The target was 3-dehydroquinate dehydratase from a Verrucomicrobiota bacterium, or possibly one domain of it.

Target sequence: MPRGSRSRHADAVITARHPHEGGANKLSLRQRRNLLTRFLRYAEYVDVELRSAFALHSLLTLANRKKVRRIISFHSFKSTPPPRILSAKARAAEAHGANMFKVATRIDTPMQLARLLSFITDKNVGLPVCAMGIGKLGAISRVLLARAGSALIYASIAARSNIEGQLSLEQVRALGVASPR

Starting minibinder: MTLDELEELFLRNVERAKAEGREPFPDGRGFPVEVNFALADGEPLSDNPDDVSVFELRLVVPLER

Co-folded model of the target and the binder:
Amino acid sequence: MPRGSRSRHADAVITARHPHEGGANKLSLRQRRNLLTRFLRYAEYVDVELRSAFALHSLLTLANRKKVRRIISFHSFKSTPPPRILSAKARAAEAHGANMFKVATRIDTPMQLARLLSFITDKNVGLPVCAMGIGKLGAISRVLLARAGSALIYASIAARSNIEGQLSLEQVRALGVASPR
Amino acid sequence: MTLDELEELFLRNVERAKAEGREPFPDGRGFPVEVNFALADGEPLSDNPDDVSVFELRLVVPLER
């Protein structure tokens, strides 16, 4: 117990997003590993993309040893894969030691929404799932996915994040689904 | 920017974000904060501790089961 209490009370989700999955800048694998390793002491979760899980295996192992939960994530900005493909990605995330599978996909059409809803309601996934839509139907998808069993929902902070379909904290609170404590 | 300076900036930004997400709960707790390390393309860490390109921040709201 000699660890500083502040590191556990930060309750951060840390990530160094892969450039091809929404990363703002082209951080190298080494830079991403070094940053995440340095900041694990503040993390409740560390988020690593499925495409990076093999290369960042040592980081994921260290996170497990330090009792930091692992989100393994998948982002598809141009489409929503069929549910069977999403399920295969969730199983791959579980095989890499994930505690949660996070999925964000393009939702511009009702069909894309139906695919992600079908995926999250499928009881064959052995992990908690956080799911959200990006696009024209992004906002409504986040509401419906929250009701359909998503483990988390993300809310924008004022002027720092402005992704199409992202909900404000006020909108999230209006859903009446947030965990109180 | 050194890693120690980045750490100080991280903690400051997390606290600001948590303050925005706090509700009138008796214990004053806020929602967790997701921090994405969003360094400028091809540049070393910024010397400017308030550089918004260093972090992207979101509130994380756990959902009731």

All structures, and all judgments of whether a change helped, hurt or preserved binding, were computed rather than measured.

## Trial 1

P24V/G30P/A40V/R58Q was predicted to boost binding and became the incumbent. On the binder's second strand, R58 had sat near the target's positive R17, K102 and R142. Neutral Q58 probably relieved that repulsion, and it hydrogen-bonded to the target's Q166. V24, in the binder's helix, gained packing against target residues L169, E170 and R173, while loop residue V40 reached the target's K26. No single substitution could be credited.

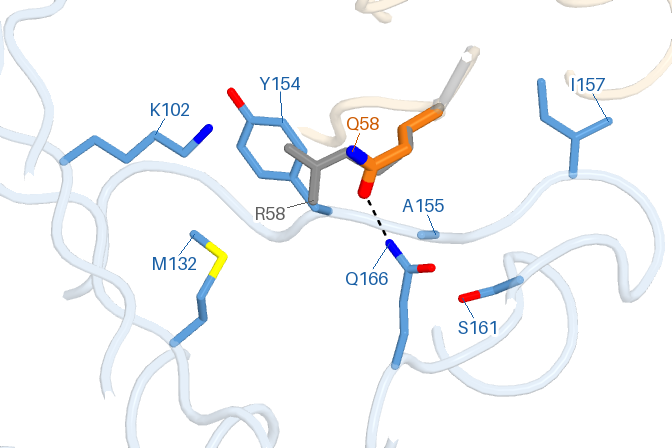
R58Q near the target's K102, Y154 and Q166, with the old side chain gray, the new one orange and target residues blue. In every panel, a dashed line is a polar contact in that particular model; only those that persist from model to model count as bonds in the text.

## Trial 2

L3F/F10T/A38L/E64L ranked worse and was dropped. In the binder's helix, F10 had rested against the target's I14, F39 and Y42, whereas the small, polar T10 reached only F39. That lost hydrophobic cover may have outweighed the new packing made by the other three substitutions.

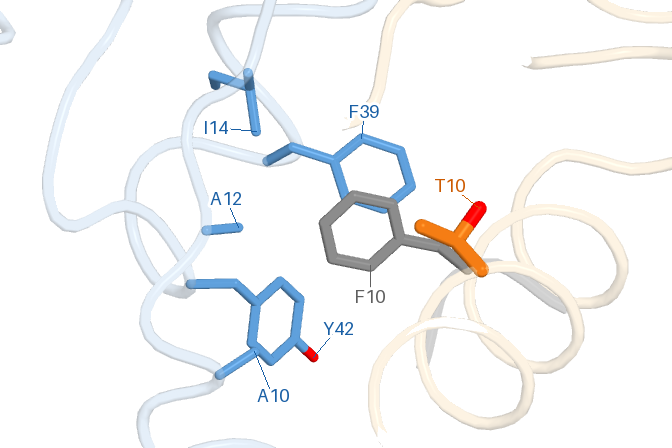
F10T with the target's I14, F39 and Y42.

## Trial 3

With D4E/Q58Y/L59Y/E64W, predicted binding was about unchanged, so the incumbent stayed. The binder's two new strand tyrosines touched more of the target, including I163 and S156. However, Y58 lost the hydrogen bond to the target's Q166, and E4 lost the salt bridge to its R38. Gains and losses may have cancelled.

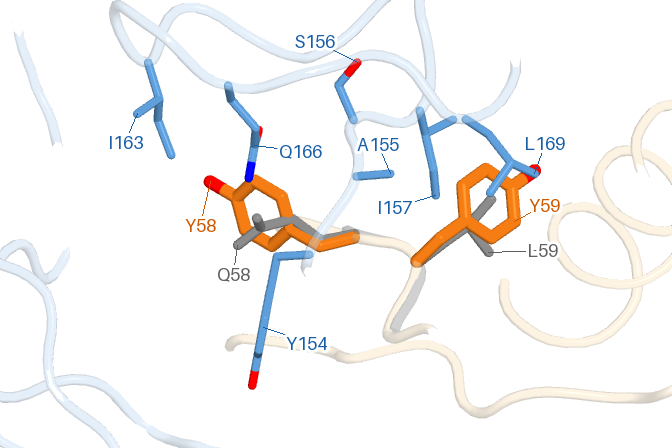
Q58Y and L59Y with the target's Y154, S156, I163 and Q166.

## Trial 4

The predicted effect of F10Y/A38M/V60W/R65Q was negative, and the set was discarded. The binder's Y10 kept the phenylalanine's partners, and W60 extended its strand's reach to the target's V13, Y45 and I71. Nearby, binder residues E34 and P62 lost packing, perhaps crowded by the tryptophan, but the contacts gave no clear explanation.

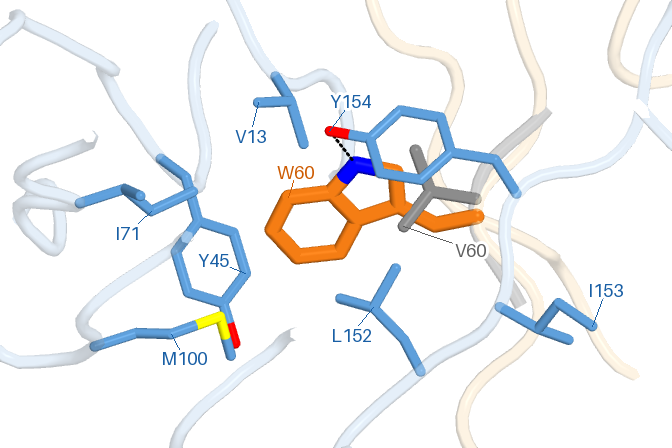
V60W among the target's V13, Y45, I71, L152 and Y154.

## Trial 5

E7V/E20M/F37N/L59I ranked far worse and was rejected. F37, on the binder's first strand, had packed against the target's L35, L36 and F39 and paired with the backbone of its T15. Polar N37 gave up nearly all of this. In the binder's helix, V7 could not replace glutamate's salt bridges to the target's R38 and R41. Either loss could have been costly.

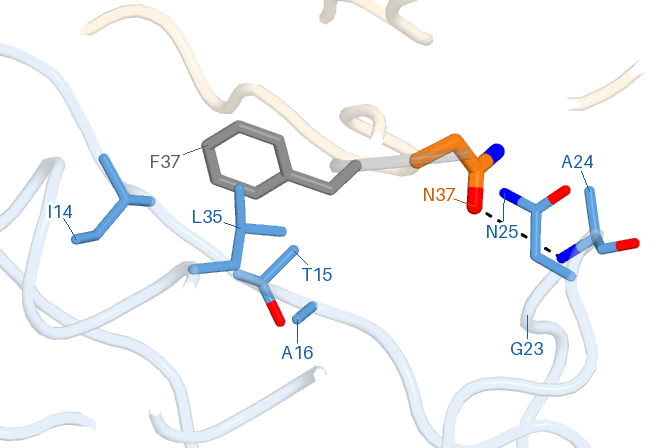
F37N near the target's I14, T15 and L35.

## Trial 6

E7D/L11F/F37Y/L59M was predicted to diminish binding sharply, leaving the incumbent in place. The binder's shorter D7 still paired with the target's R38 but no longer with R41. Y37 lost the target's L36, possibly because a hydroxyl suited that hydrophobic patch poorly. F11 and M59 both added packing without rescuing the set.

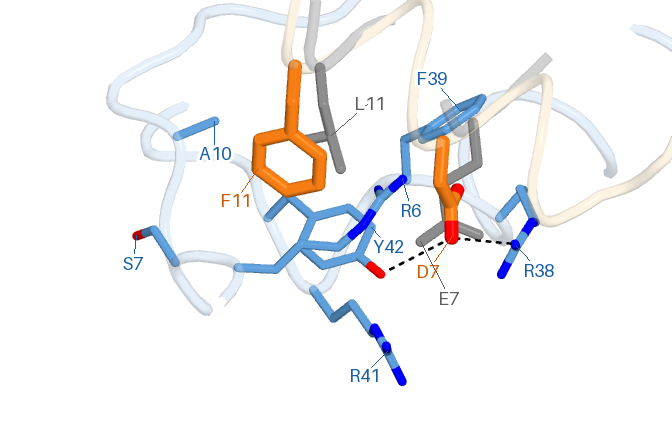
E7D and L11F with the target's A10, R38, R41 and Y42.

## Trial 7

Predicted binding was improved by N36D/E43A/L45P/N48S, which became the incumbent. On the binder's first strand, D36 kept asparagine's contacts with the target's T15 and R17 backbone, and also leaned against R17. A negative charge plausibly suited that arginine, although no salt bridge appeared. The three loop substitutions made no lasting target contact, so any contribution from them was presumably indirect.

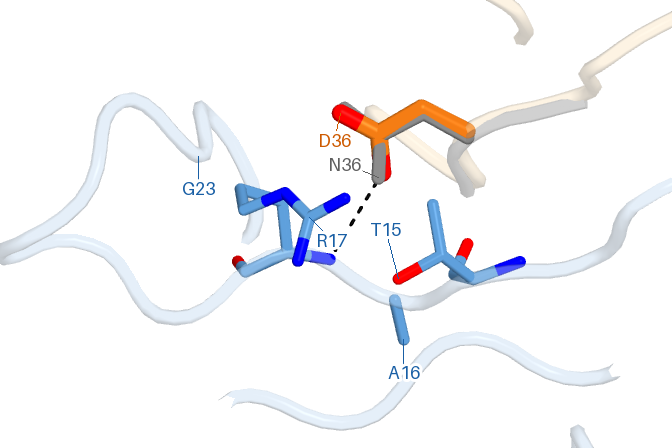
N36D beside the target's T15 and R17.

## Trial 8

G21M/Q58S/V61Y/R65D was predicted to be harmful and was set aside. The binder's short S58 still touched the target's Y154 but lost the hydrogen bond to Q166, one possible cause. Y61 kept its strand pairing and added the target's L169, while M21 and D65 made little or no contact.

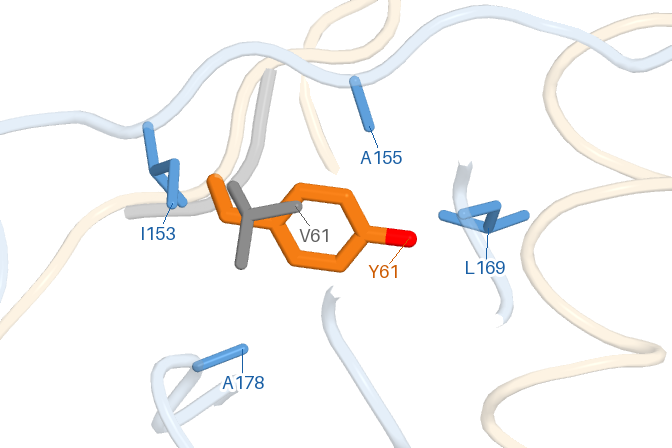
V61Y with the target's I153 and L169.

## Trial 9

L3I/E20R/L59I/E64R ranked better and was carried forward. Near the binder's C-terminus, R64 formed a backbone hydrogen bond with the target's V177, and V61 regained packing against the target's V172 and A178, suggesting a better-seated strand end. I3 settled against the target's R38, I59 kept leucine's contacts, and R20 largely gave up those of glutamate. L59I had also been part of trial 5, showing how little a group's outcome revealed about one member.

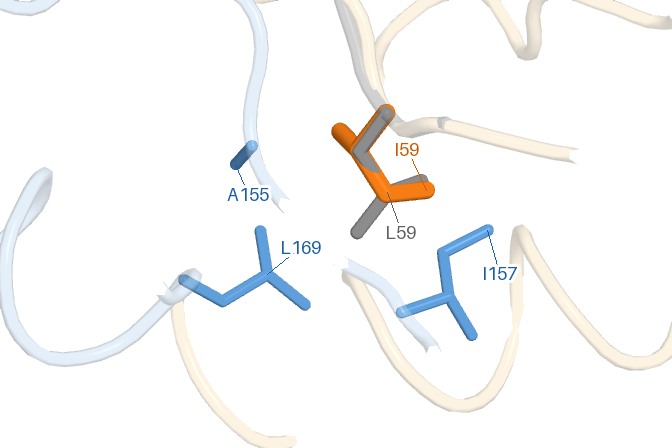
L59I with the target's A155, I157 and L169.

## Trial 10

K18Q/F37W/Q58R/V61I was predicted to be very harmful and was not kept. Neutral Q18 removed the binder helix's salt bridge to the target's D11. Bulky W37 reached the target's A16 but lost L36, and restoring R58 sacrificed the hydrogen bond to its Q166. Several binder backbone hydrogen bonds also disappeared, hinting at a wider shift.

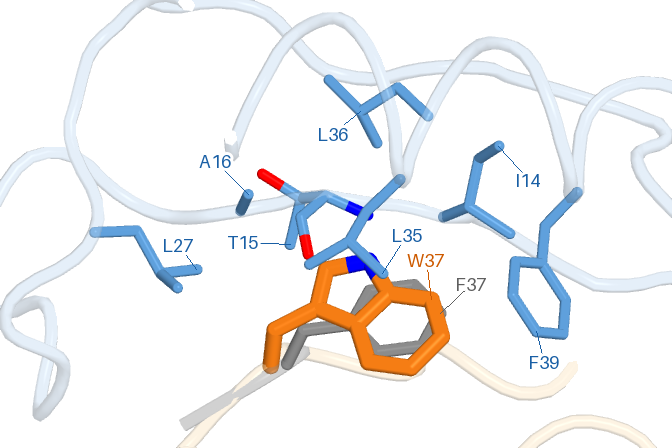
F37W among the target's A16, L35, L36 and F39.

## Trial 11

For L11F/V35A/F37Y/L63I, predicted binding was reduced, and the incumbent stood. This time the binder's Y37 lost both L36 and F39 of the target, turning toward N25 and L27. A35 preserved the strand pairing, and I63 kept most of leucine's contacts, exchanging the target's V177 for A178. Position 37 was again a plausible cause.

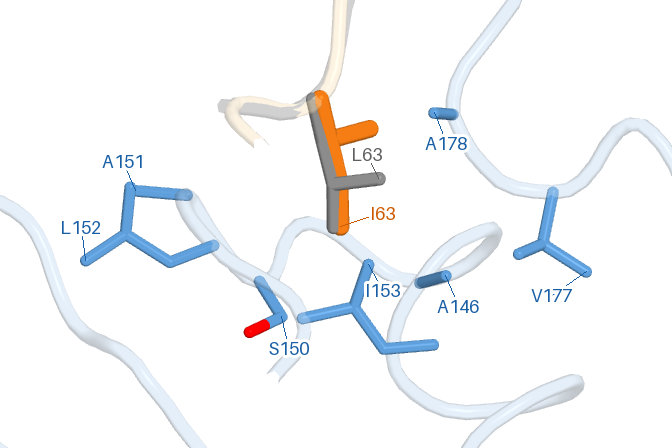
L63I among the target's A146, L152, I153, V177 and A178.

## Trial 12

K18Q/G21Q/P32N/L57W ranked far below the incumbent and was dropped. The binder's Q18 lost both the salt bridge to the target's D11 and the hydrogen bond to its H9 backbone. Loop residue N32 gained hydrogen bonds to the target's D11 and E44, and Q21 and W57 added packing. These gains apparently did not offset the lost lysine or, perhaps, the lost rigidity of proline.

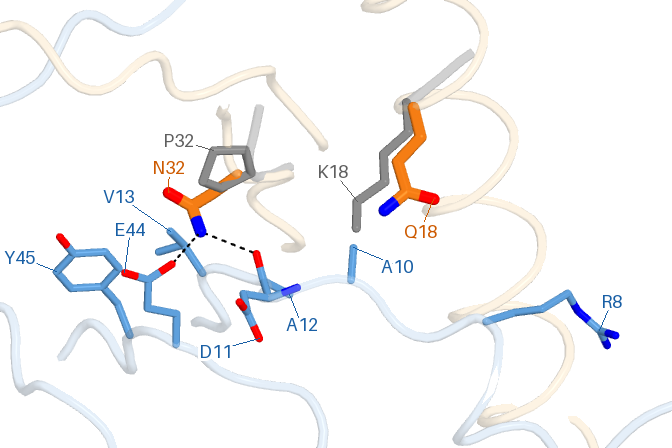
P32N and K18Q near the target's A10, D11 and E44.

## Trial 13

R20K/F25L/L57P/Q58R had a strongly negative predicted effect and was rejected. Binder loop residue F25 had covered the target's L169, V172, R173 and A178, but L25 retained only L169. R58 again placed a positive charge near the target's K102, and P57 removed a backbone hydrogen-bond donor from the binder's second strand. A new salt bridge from K20 to the target's E170 did not compensate.

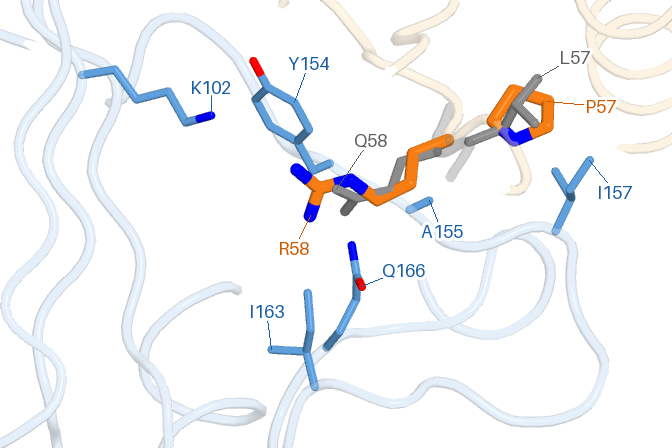
Q58R and L57P with the target's K102, Y154, I157 and Q166.

## Trial 14

F25Y/F37Y/A38P/R65D was predicted to diminish binding greatly, so the incumbent remained. The binder's Y37 lost the target's L36 and the backbone pairing with T15. Next door, P38, lacking an amide hydrogen, lost alanine's backbone bond to the target's N25. Y25 gained hydrogen bonds but lost packing against the target's V172 and A178. Together, the changes probably loosened both strands.

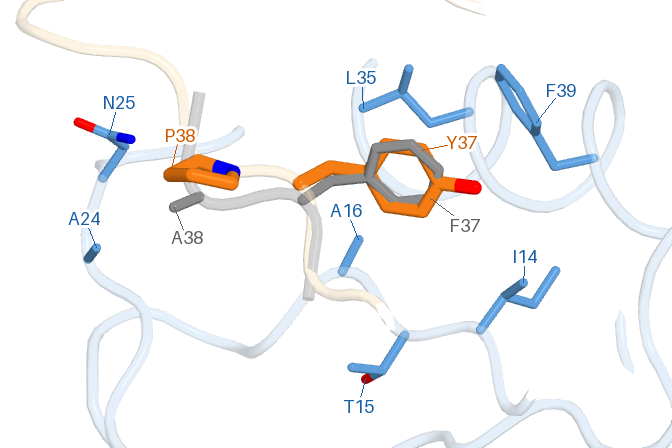
F37Y and A38P with the target's T15, N25, L35 and F39.

## Trial 15

Predicted binding was greatly reduced by E7F/F10R/K18L/L63A, which was discarded. The binder's helix lost its salt bridges at positions 7 and 18, and charged R10 only grazed the target's F39, leaving the hydrophobic patch. Small A63 kept its backbone bond but lost the target's S150 and V177. With so many contacts weakened, blame could not be divided.

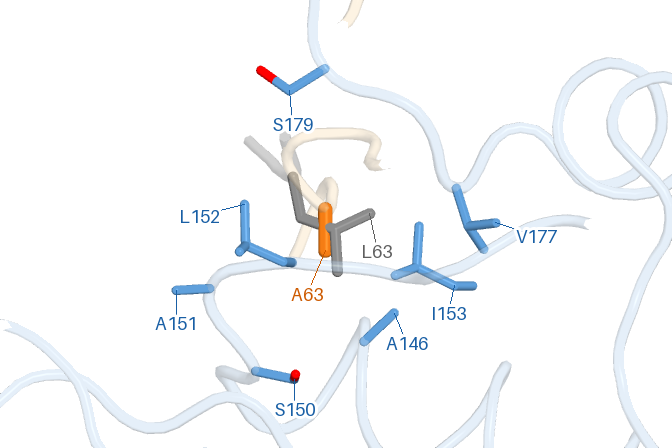
L63A among the target's A146, S150, L152, I153 and V177.

## Trial 16

F25M/A38G/V40W/L63M ranked far worse and was not retained. The binder's M25 lost the target's V172 and A178, as leucine and tyrosine had. M63 traded the target's S150 and L152 for A178 and R181. G38 and W40 added hydrogen bonds around the target's A24 and N25, yet binder residues F37 and L39 lost packing, suggesting a rearranged loop.

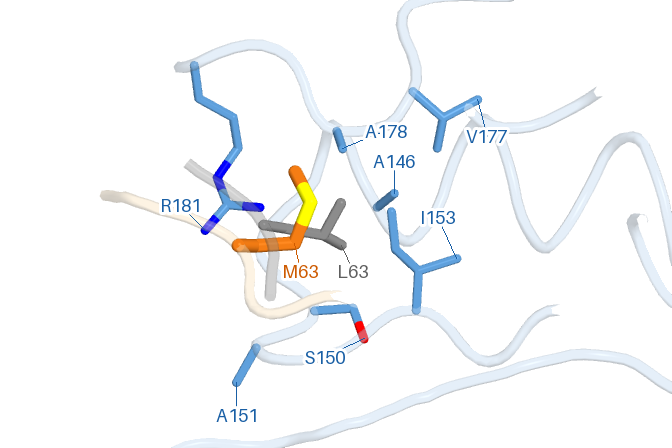
L63M among the target's A146, I153, V177, A178 and R181.

## The final design

The best design came from trial 9 and combined the substitutions of trials 1, 7 and 9. It ranked far better than the start, with a confidently predicted interface.

Final minibinder: MTIDELEELFLRNVERAKARGREVFPDGRPFPVEVDFALVDGAPPSDSPDDVSVFELQIVVPLRR

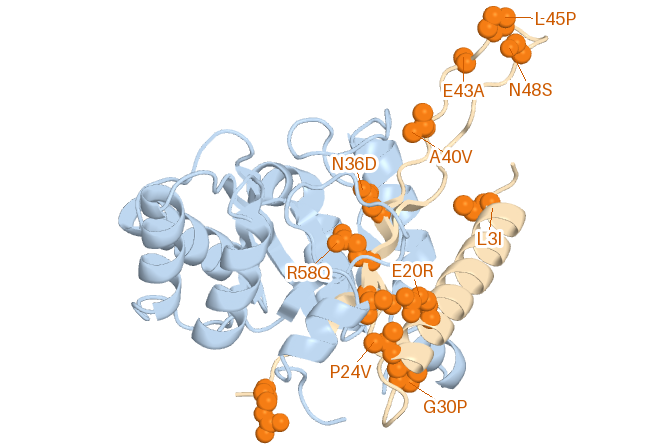
The final complex, with the target pale blue, the binder pale orange and side chains that differ from the start as orange spheres.

Because substitutions came in groups, each preference remained an inference. The predictions favored two binder strands paired with the target's backbone: residues 33 to 37 along its V13 to T15, and residues 59 to 63 along its A151 to A155.

The hydrophobic contacts favored three binder phenylalanines: F10 against the target's I14, F39 and Y42; F37 against its L35, L36 and F39; and F25 against its L169, V172 and A178. Medium aliphatic side chains suited binder positions 24, 59, 60, 61 and 63, with leucine preferred at 63.

Among polar residues, the predictions favored binder E7 facing the target's R38 and R41, K18 facing its D11, and neutral Q58 reaching its Q166. The case for D36 beside the target's R17 was more tentative.

The changes to avoid, on these predictions, were replacing the three phenylalanines even with other aromatics, removing the helix's salt bridges, returning a positive charge to position 58, and placing proline at 38 or 57. Larger side chains often added contacts without improving predicted binding.